The target is a bacterial DUF2922 domain-containing protein, possibly a single domain of it. Its site combines an exposed β-strand, the hydrophobic face of a helix and the loops beside them.

Target sequence: MKTLKMTFTTEAGKSFALSLNYADPTLLGEGGAARVKSAADLILAQQPFDVTLVSCDSAVLIDRSESAIDIAAAGV

Starting minibinder, 82 residues: SSKKKFNFKKLIEKVDENPESALEELKENPQLRAAVAAIVQLAGGPEVGEESEATIEFDDDEIVLKAKEIKKLAKLLKKALK

In silico complex, binder last:
């Protein structure tokens, strides 16, 4: 699972994050940065949230993985 | 302070419970439609499981969109643009 987290600054100087738990993994490839930048710019232009956003400070893809530890077999 | 008629958090809640009302808000709010379209185009492929994980950060003002919410928004957006 890849999560895109876009971090904005509000007009009050606080942080606001938009996290997408279903992010396109191709955002790391050709054209992906432009897609993220375009989305951030549109959000700043349209102000769709209850708080006013003044800038997008960062965007990251967070990759989460799990490794199972077989505790059922360990006691034998 | 809010200067807008729509609330994105309320839209997310409506998508599951009252999709007809969510569709009506998208039709009436071009700013909301543009934001949903921008978010949906960042969404990836079909490997999404049935995760119902939601995180609401009160102190840090965060909105987390789960895969099923994004897919439902994409379907509603298609209908609203017809």
């Amino acid at each position: 699972m890849k999560t895109l987290k876009m971090t904005f600054t509000t007009e009050a100087g606080k942080s606001f994050a938009l996290s997408l738990n279903y992010a396109d993994p191709t955002l790391l490839g050709e054209g992906g940065a432009a897609r993220v930048k375009s989305a951030a710019d549109l959000i700043l232009a349209q102000q769709p949230f209850d708080v006013t956003l003044v800038s997008c400070d960062s965007a990251v893809l967070i990759d989460r993985s799990e490794s199972a530890i077989d505790i059922a077999a360990a006691g034998v | 302070s809010s200067k807008k008629k729509f609330n994105f958090k309320k839209l997310i809640e409506k998508v599951d419970e009252n999709p007809e009302s969510a569709l009506e808000e998208l039709k009436e709010n071009p700013q909301l439609r543009a934001a949903v379209a921008a978010i949906v185009q960042l969404a990836g492929g079909p490997e999404v499981g049935e995760e119902s994980e939601a995180t609401i950060e009160f102190d840090d003002d965060e909105i987390v969109l789960k895969a099923k919410e994004i897919k439902k928004l994409a379907k509603l957006l298609k209908k609203a643009l017809k």

All structures and outcomes here are computed, and none rests on a binding measurement.

At the start, the binder's second strand pairs with target A17 to N21. Its third helix lies against the target, inserting binder L42 among target L4, L20, L27, V36 and A39, while its first helix meets target P48, F49 and D50. Each trial mutates the working design, the best binder so far, and is compared with it.

Trial 1 makes G44E and E51L, and predicted binding is reduced. Both loop positions only graze the target beforehand, G44 at target Y22 and D24 and E51 at target M1. The variant cannot be placed reliably. A new carboxylate near target D24 may be unfavorable, but neither mutation is tested alone.

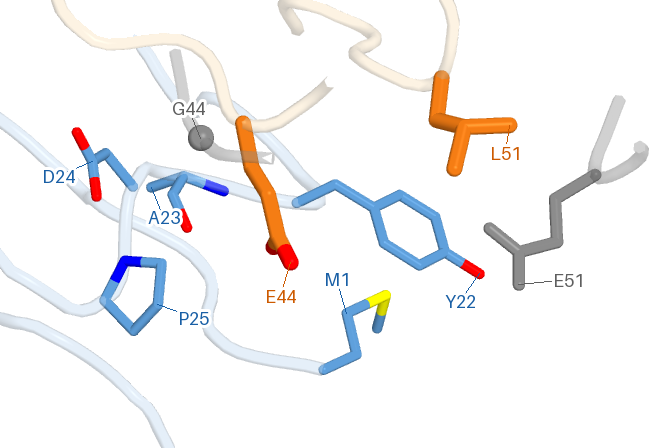
G44E and E51L near target M1, Y22 and D24, with old side chains gray, new ones orange and target residues blue. These views use one predicted model apiece and draw its polar contacts as dashes; the discussion ignores those that don't recur across predictions.

Trial 2 combines K5L, E51K and F58A, leaving predicted binding essentially unchanged. Positions 5 and 58 have no lasting contact before or after, and position 51 gives up only its faint touch on target M1. Binder A34 also leaves target L42, at no evident cost.

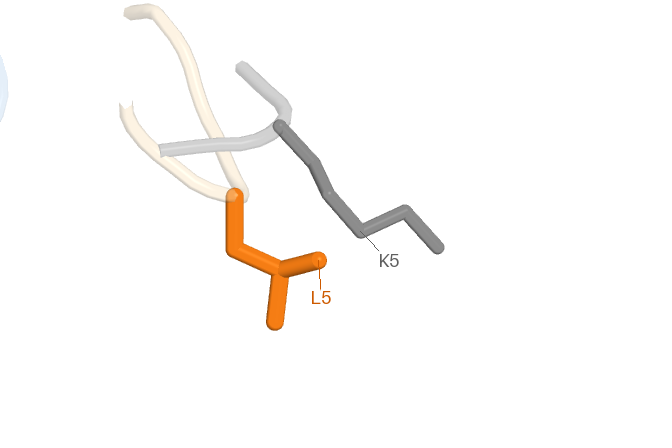
K5L, with no target residue near enough to draw.

With A43R, E62R and L65D in trial 3, predicted binding is greatly reduced. A43 rests against target Y22, E62 hydrogen-bonds to target S19, and L65 covers target L18 and L20. No dependable complex emerges, plausibly because charges replace nonpolar side chains at 43 and 65.

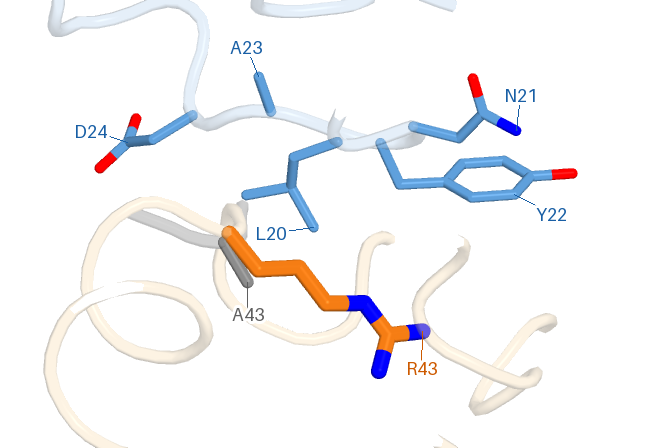
A43R beside target L20, Y22 and D24.

Trial 4 brings K4V, E51D and L65I, and predicted binding stays about level. The binder repositions: I65 lacks the leucine's contacts, while V4 brushes target V51, D51 meets target Y22 and binder A35 reaches target F49. The new contacts may offset the lost ones.

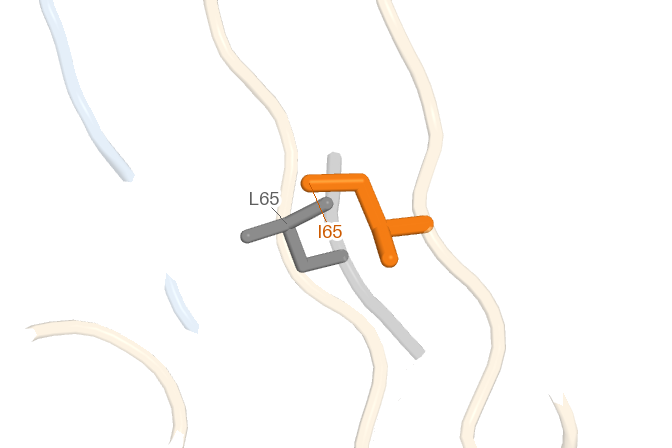
L65I, with the old binder laid onto the new pose and no target residue near enough to draw.

K4E, E51L and L65Y follow in trial 5, and sharply reduce predicted binding. The complex becomes too uncertain to read. Of the old residues, only L65 has substantial contacts, so a tyrosine too bulky for the space by target L18 and L20 is one possible cause.

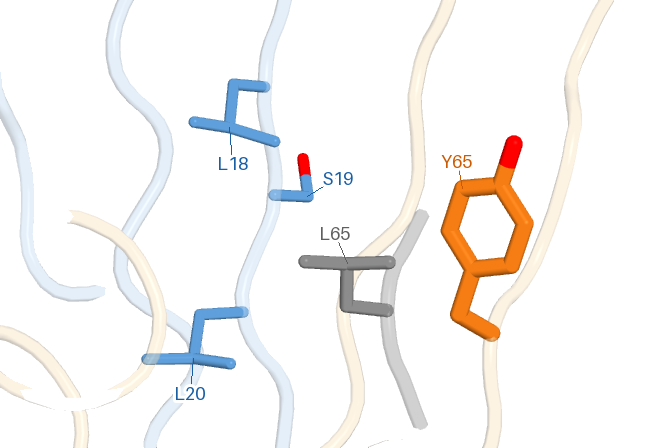
L65Y beside target L18, S19 and L20.

In trial 6, F8D alone reduces predicted binding. The phenylalanine lies against target F49, whereas aspartate holds no contact. The binder shifts, with F6 taking up target F49 and N7 losing its hydrogen bond to target D50. This nonpolar patch appears to suit a ring better than a charge.

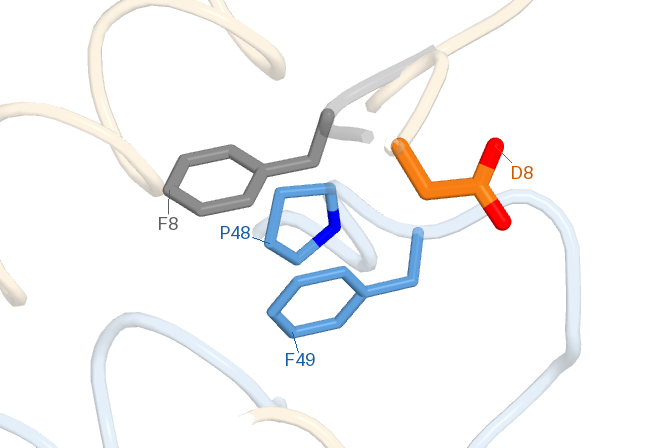
F8D beside target P48 and F49.

Trial 7 makes I63L, with no appreciable change in predicted binding. I63 touches target F16, L18 and F49 and pairs with target A17 and S19, yet L63 keeps none of this consistently. The contacts do not explain why so large a loss is tolerated.

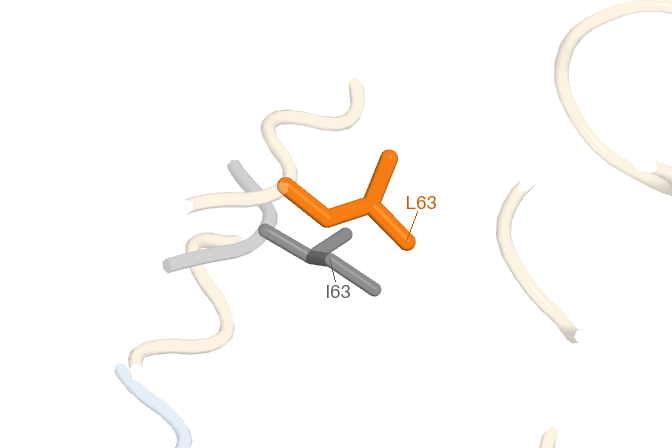
I63L, with the old binder laid onto the new pose and no target residue near enough to draw.

Trial 8 pairs Q31F with E62Y, and predicted binding is reduced. F31 meets target Q46 as the glutamine does, but Y62 loses the glutamate's contacts with target A17 and S19. Binder Q41 also drops a hydrogen bond to target R35. These losses may outweigh new contacts from binder F58 to target T10 and K14.

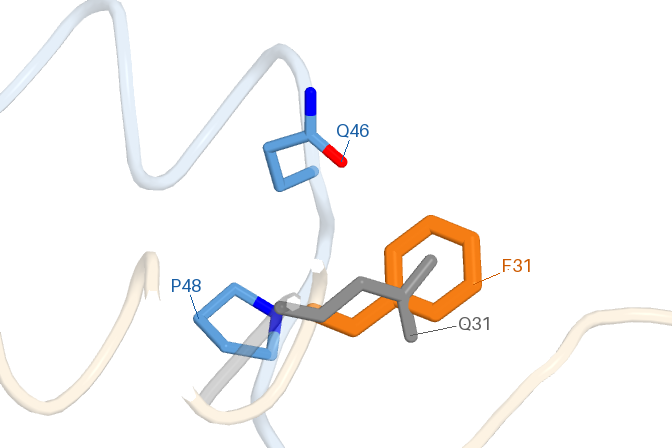
Q31F beside target Q46 and P48.

I39E, the sole mutation in trial 9, greatly reduces predicted binding. The isoleucine nestles against target L18 and L20, and with glutamate no credible arrangement is found. Burying a carboxylate against leucines, with nothing to replace its water, is the likely cost.

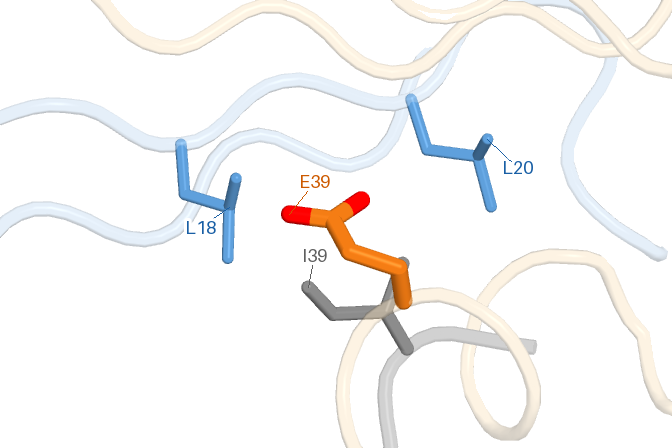
I39E beside target L18 and L20.

Trial 10 tests L65R, and predicted binding is again greatly reduced. The leucine covers the same target pair, L18 and L20, and the arginine variant has no reliable placement. A long, charged side chain probably suits neither that surface nor the binder's own packing.

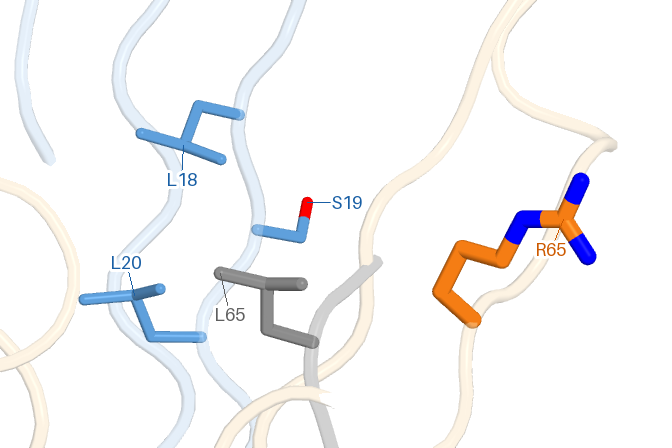
L65R near target L18, S19 and L20, with the variant laid onto the earlier design's pose.

Trial 11 joins F8R, G45L and I63L, for a large reduction in predicted binding. F8's ring against target F49 is removed, as is the glycine whose backbone bonds to target Y22, and the complex is left undefined. Since I63L is tolerated alone, suspicion falls on the other two.

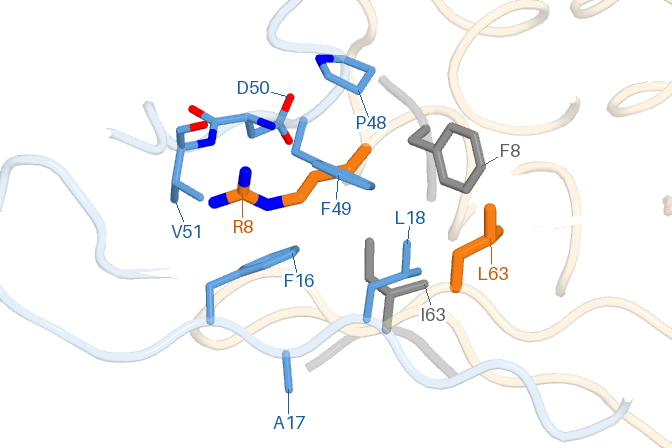
I63L and F8R near target F16, L18, P48 and F49, with the variant laid onto the earlier design's pose.

K4L, G45M and L65M in trial 12 leave predicted binding reduced. L4 grazes target Q47, M45 lacks glycine's bond to target Y22, and M65 loses the leucine's packing and strand pairing. Glycine may permit a turn that larger residues strain, though its role is not isolated.

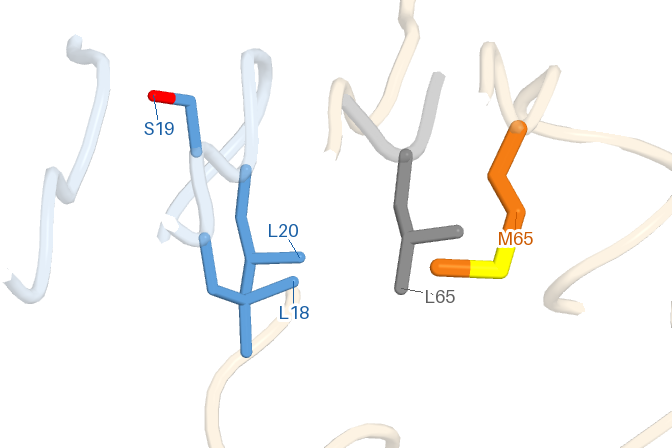
L65M beside target L18, S19 and L20.

Trial 13 makes N7R, and predicted binding is improved. Asparagine hydrogen-bonds to target D50; arginine forms a salt bridge with it, lies against it and bonds to it through the backbone. The binder resettles, bringing F6 and A35 onto target F49 and Q31 onto target P48. Charge pairing plausibly anchors this end of the interface, and the variant becomes the working design.

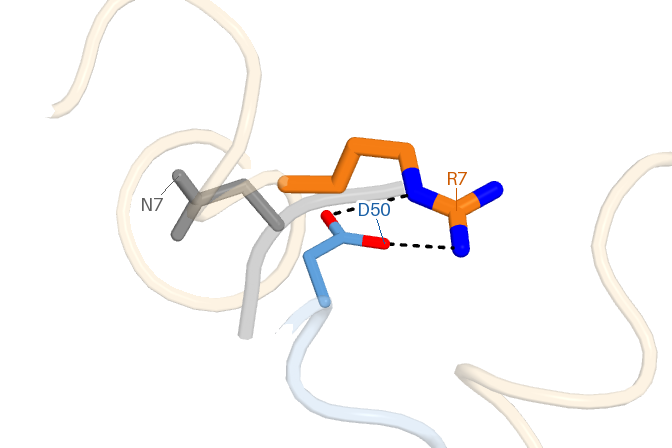
N7R beside target D50.

With L42T and E51A in trial 14, predicted binding is greatly reduced. Threonine keeps target L4, V36 and the backbone bond to target D24, but loses target L27 and A39. A51 loses target Y22, which E51 now touches. An underfilled hydrophobic pocket is a likely contributor.

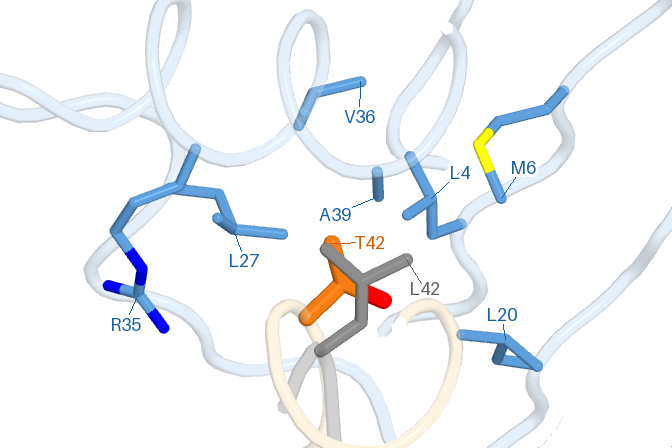
L42T among target L4, L27, V36 and A39.

Trial 15 introduces R7S and S52V, which reduce predicted binding. Serine hydrogen-bonds to target D50 but cannot form the salt bridge, and V52 loses a light touch on target N21 and Y22. The binder moves, shedding the contacts F6, Q31 and A35 gained with arginine, which fits an anchoring role for R7.

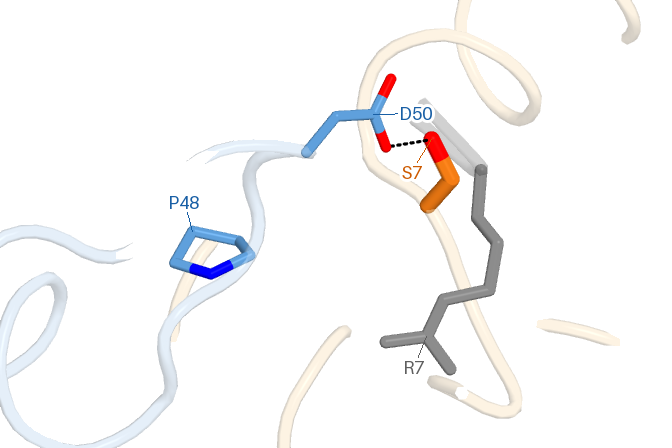
R7S beside target P48 and D50.

Trial 16 combines G49S, E51K and T55I, and predicted binding is improved. S49 newly brushes target Y22, and K51 lies against that ring as the glutamate does. Position 55 keeps a backbone bond to target S19, showing that the binder's first strand now pairs with the target. Isoleucine favors strands and may steady it, but the contacts barely change and single out no mutation. All three are carried forward.

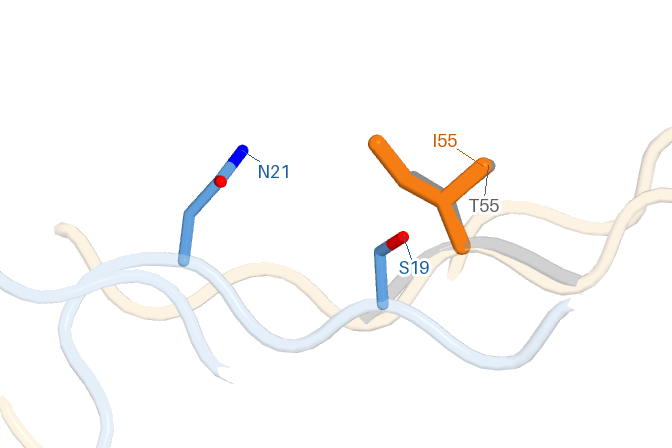
T55I beside target S19 and N21.

I55A and F58H in trial 17 greatly reduce predicted binding. A55 loses the pairing with target S19, and H58 loses the phenylalanine's contacts with target T10, F16 and V51. The binder shifts, and R7 parts from target D50. Position 58, dispensable in trial 2, may matter now that its strand sits in the interface.

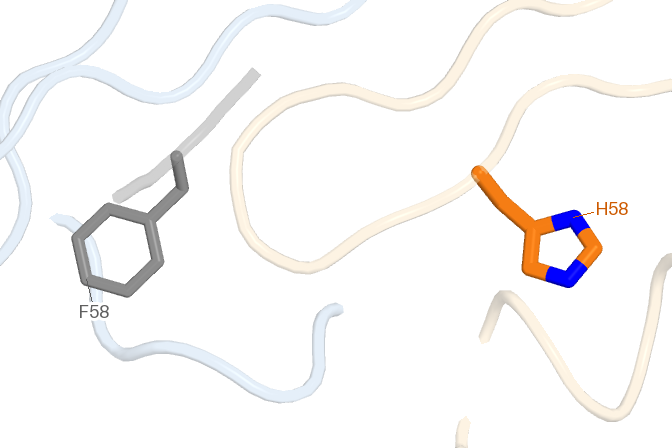
F58H, with the old binder laid onto the new pose and no target residue near enough to draw.

Trial 18 makes K4P and K5L, and predicted binding is improved. The lysines offer only a faint touch from K5 on target D50. P4 now skims target F49 and D50, while L5 lies against target F16 and F49 and pairs with the F49 backbone. Binder F6 trades target F49 for a backbone bond to target D50. K5L makes no lasting contact in trial 2, so its fit probably depends on the proline or the intervening mutations. Both are kept.

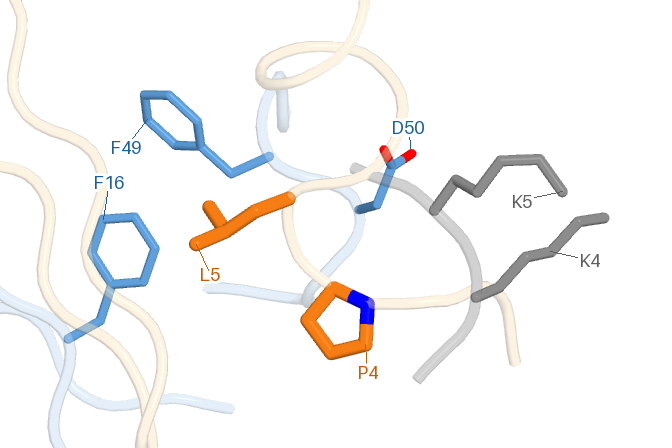
K4P and K5L near target F16, F49 and D50, with the old binder laid onto the new pose.

This variant is the best overall. It carries K4P, K5L, N7R, G49S, E51K and T55I, has a confidently modelled interface, and is predicted to bind far better than the start.

Final sequence: SSKPLFRFKKLIEKVDENPESALEELKENPQLRAAVAAIVQLAGGPEVSEKSEAIIEFDDDEIVLKAKEIKKLAKLLKKALK

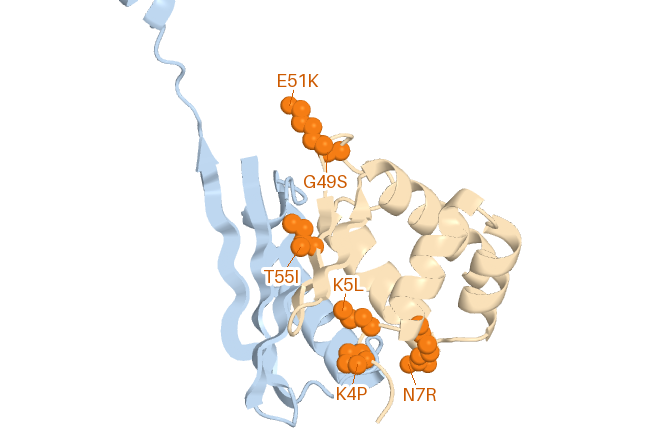
The final complex, with the target pale blue, the binder pale orange and side chains that differ from the start as orange spheres.

For this target, the predictions favor a binder strand paired along target A17 to N21, supplied here by binder E53, I55 and E57, with hydrophobic cover on either side. Binder L5, F8, I56 and F58 provide large nonpolar side chains for the patch around target F16 and F49. Binder I39 covers target L18, and binder L42 fills the pocket formed by target L4, L27, V36 and A39. At the rim, they favor arginine at binder position 7 for target D50, while binder D59 pairs with target K14 and binder Q41 hydrogen-bonds to target R35, neither tested by mutation.

The predictions argue against acidic residues at binder positions 8 and 39 and arginine at 65. Less directly, they discourage shrinking binder L42, replacing G44 or G45, and weakening I55 and F58 together. Because the modelled strand pairing changes between designs, a position's contacts are worth checking again after every accepted mutation.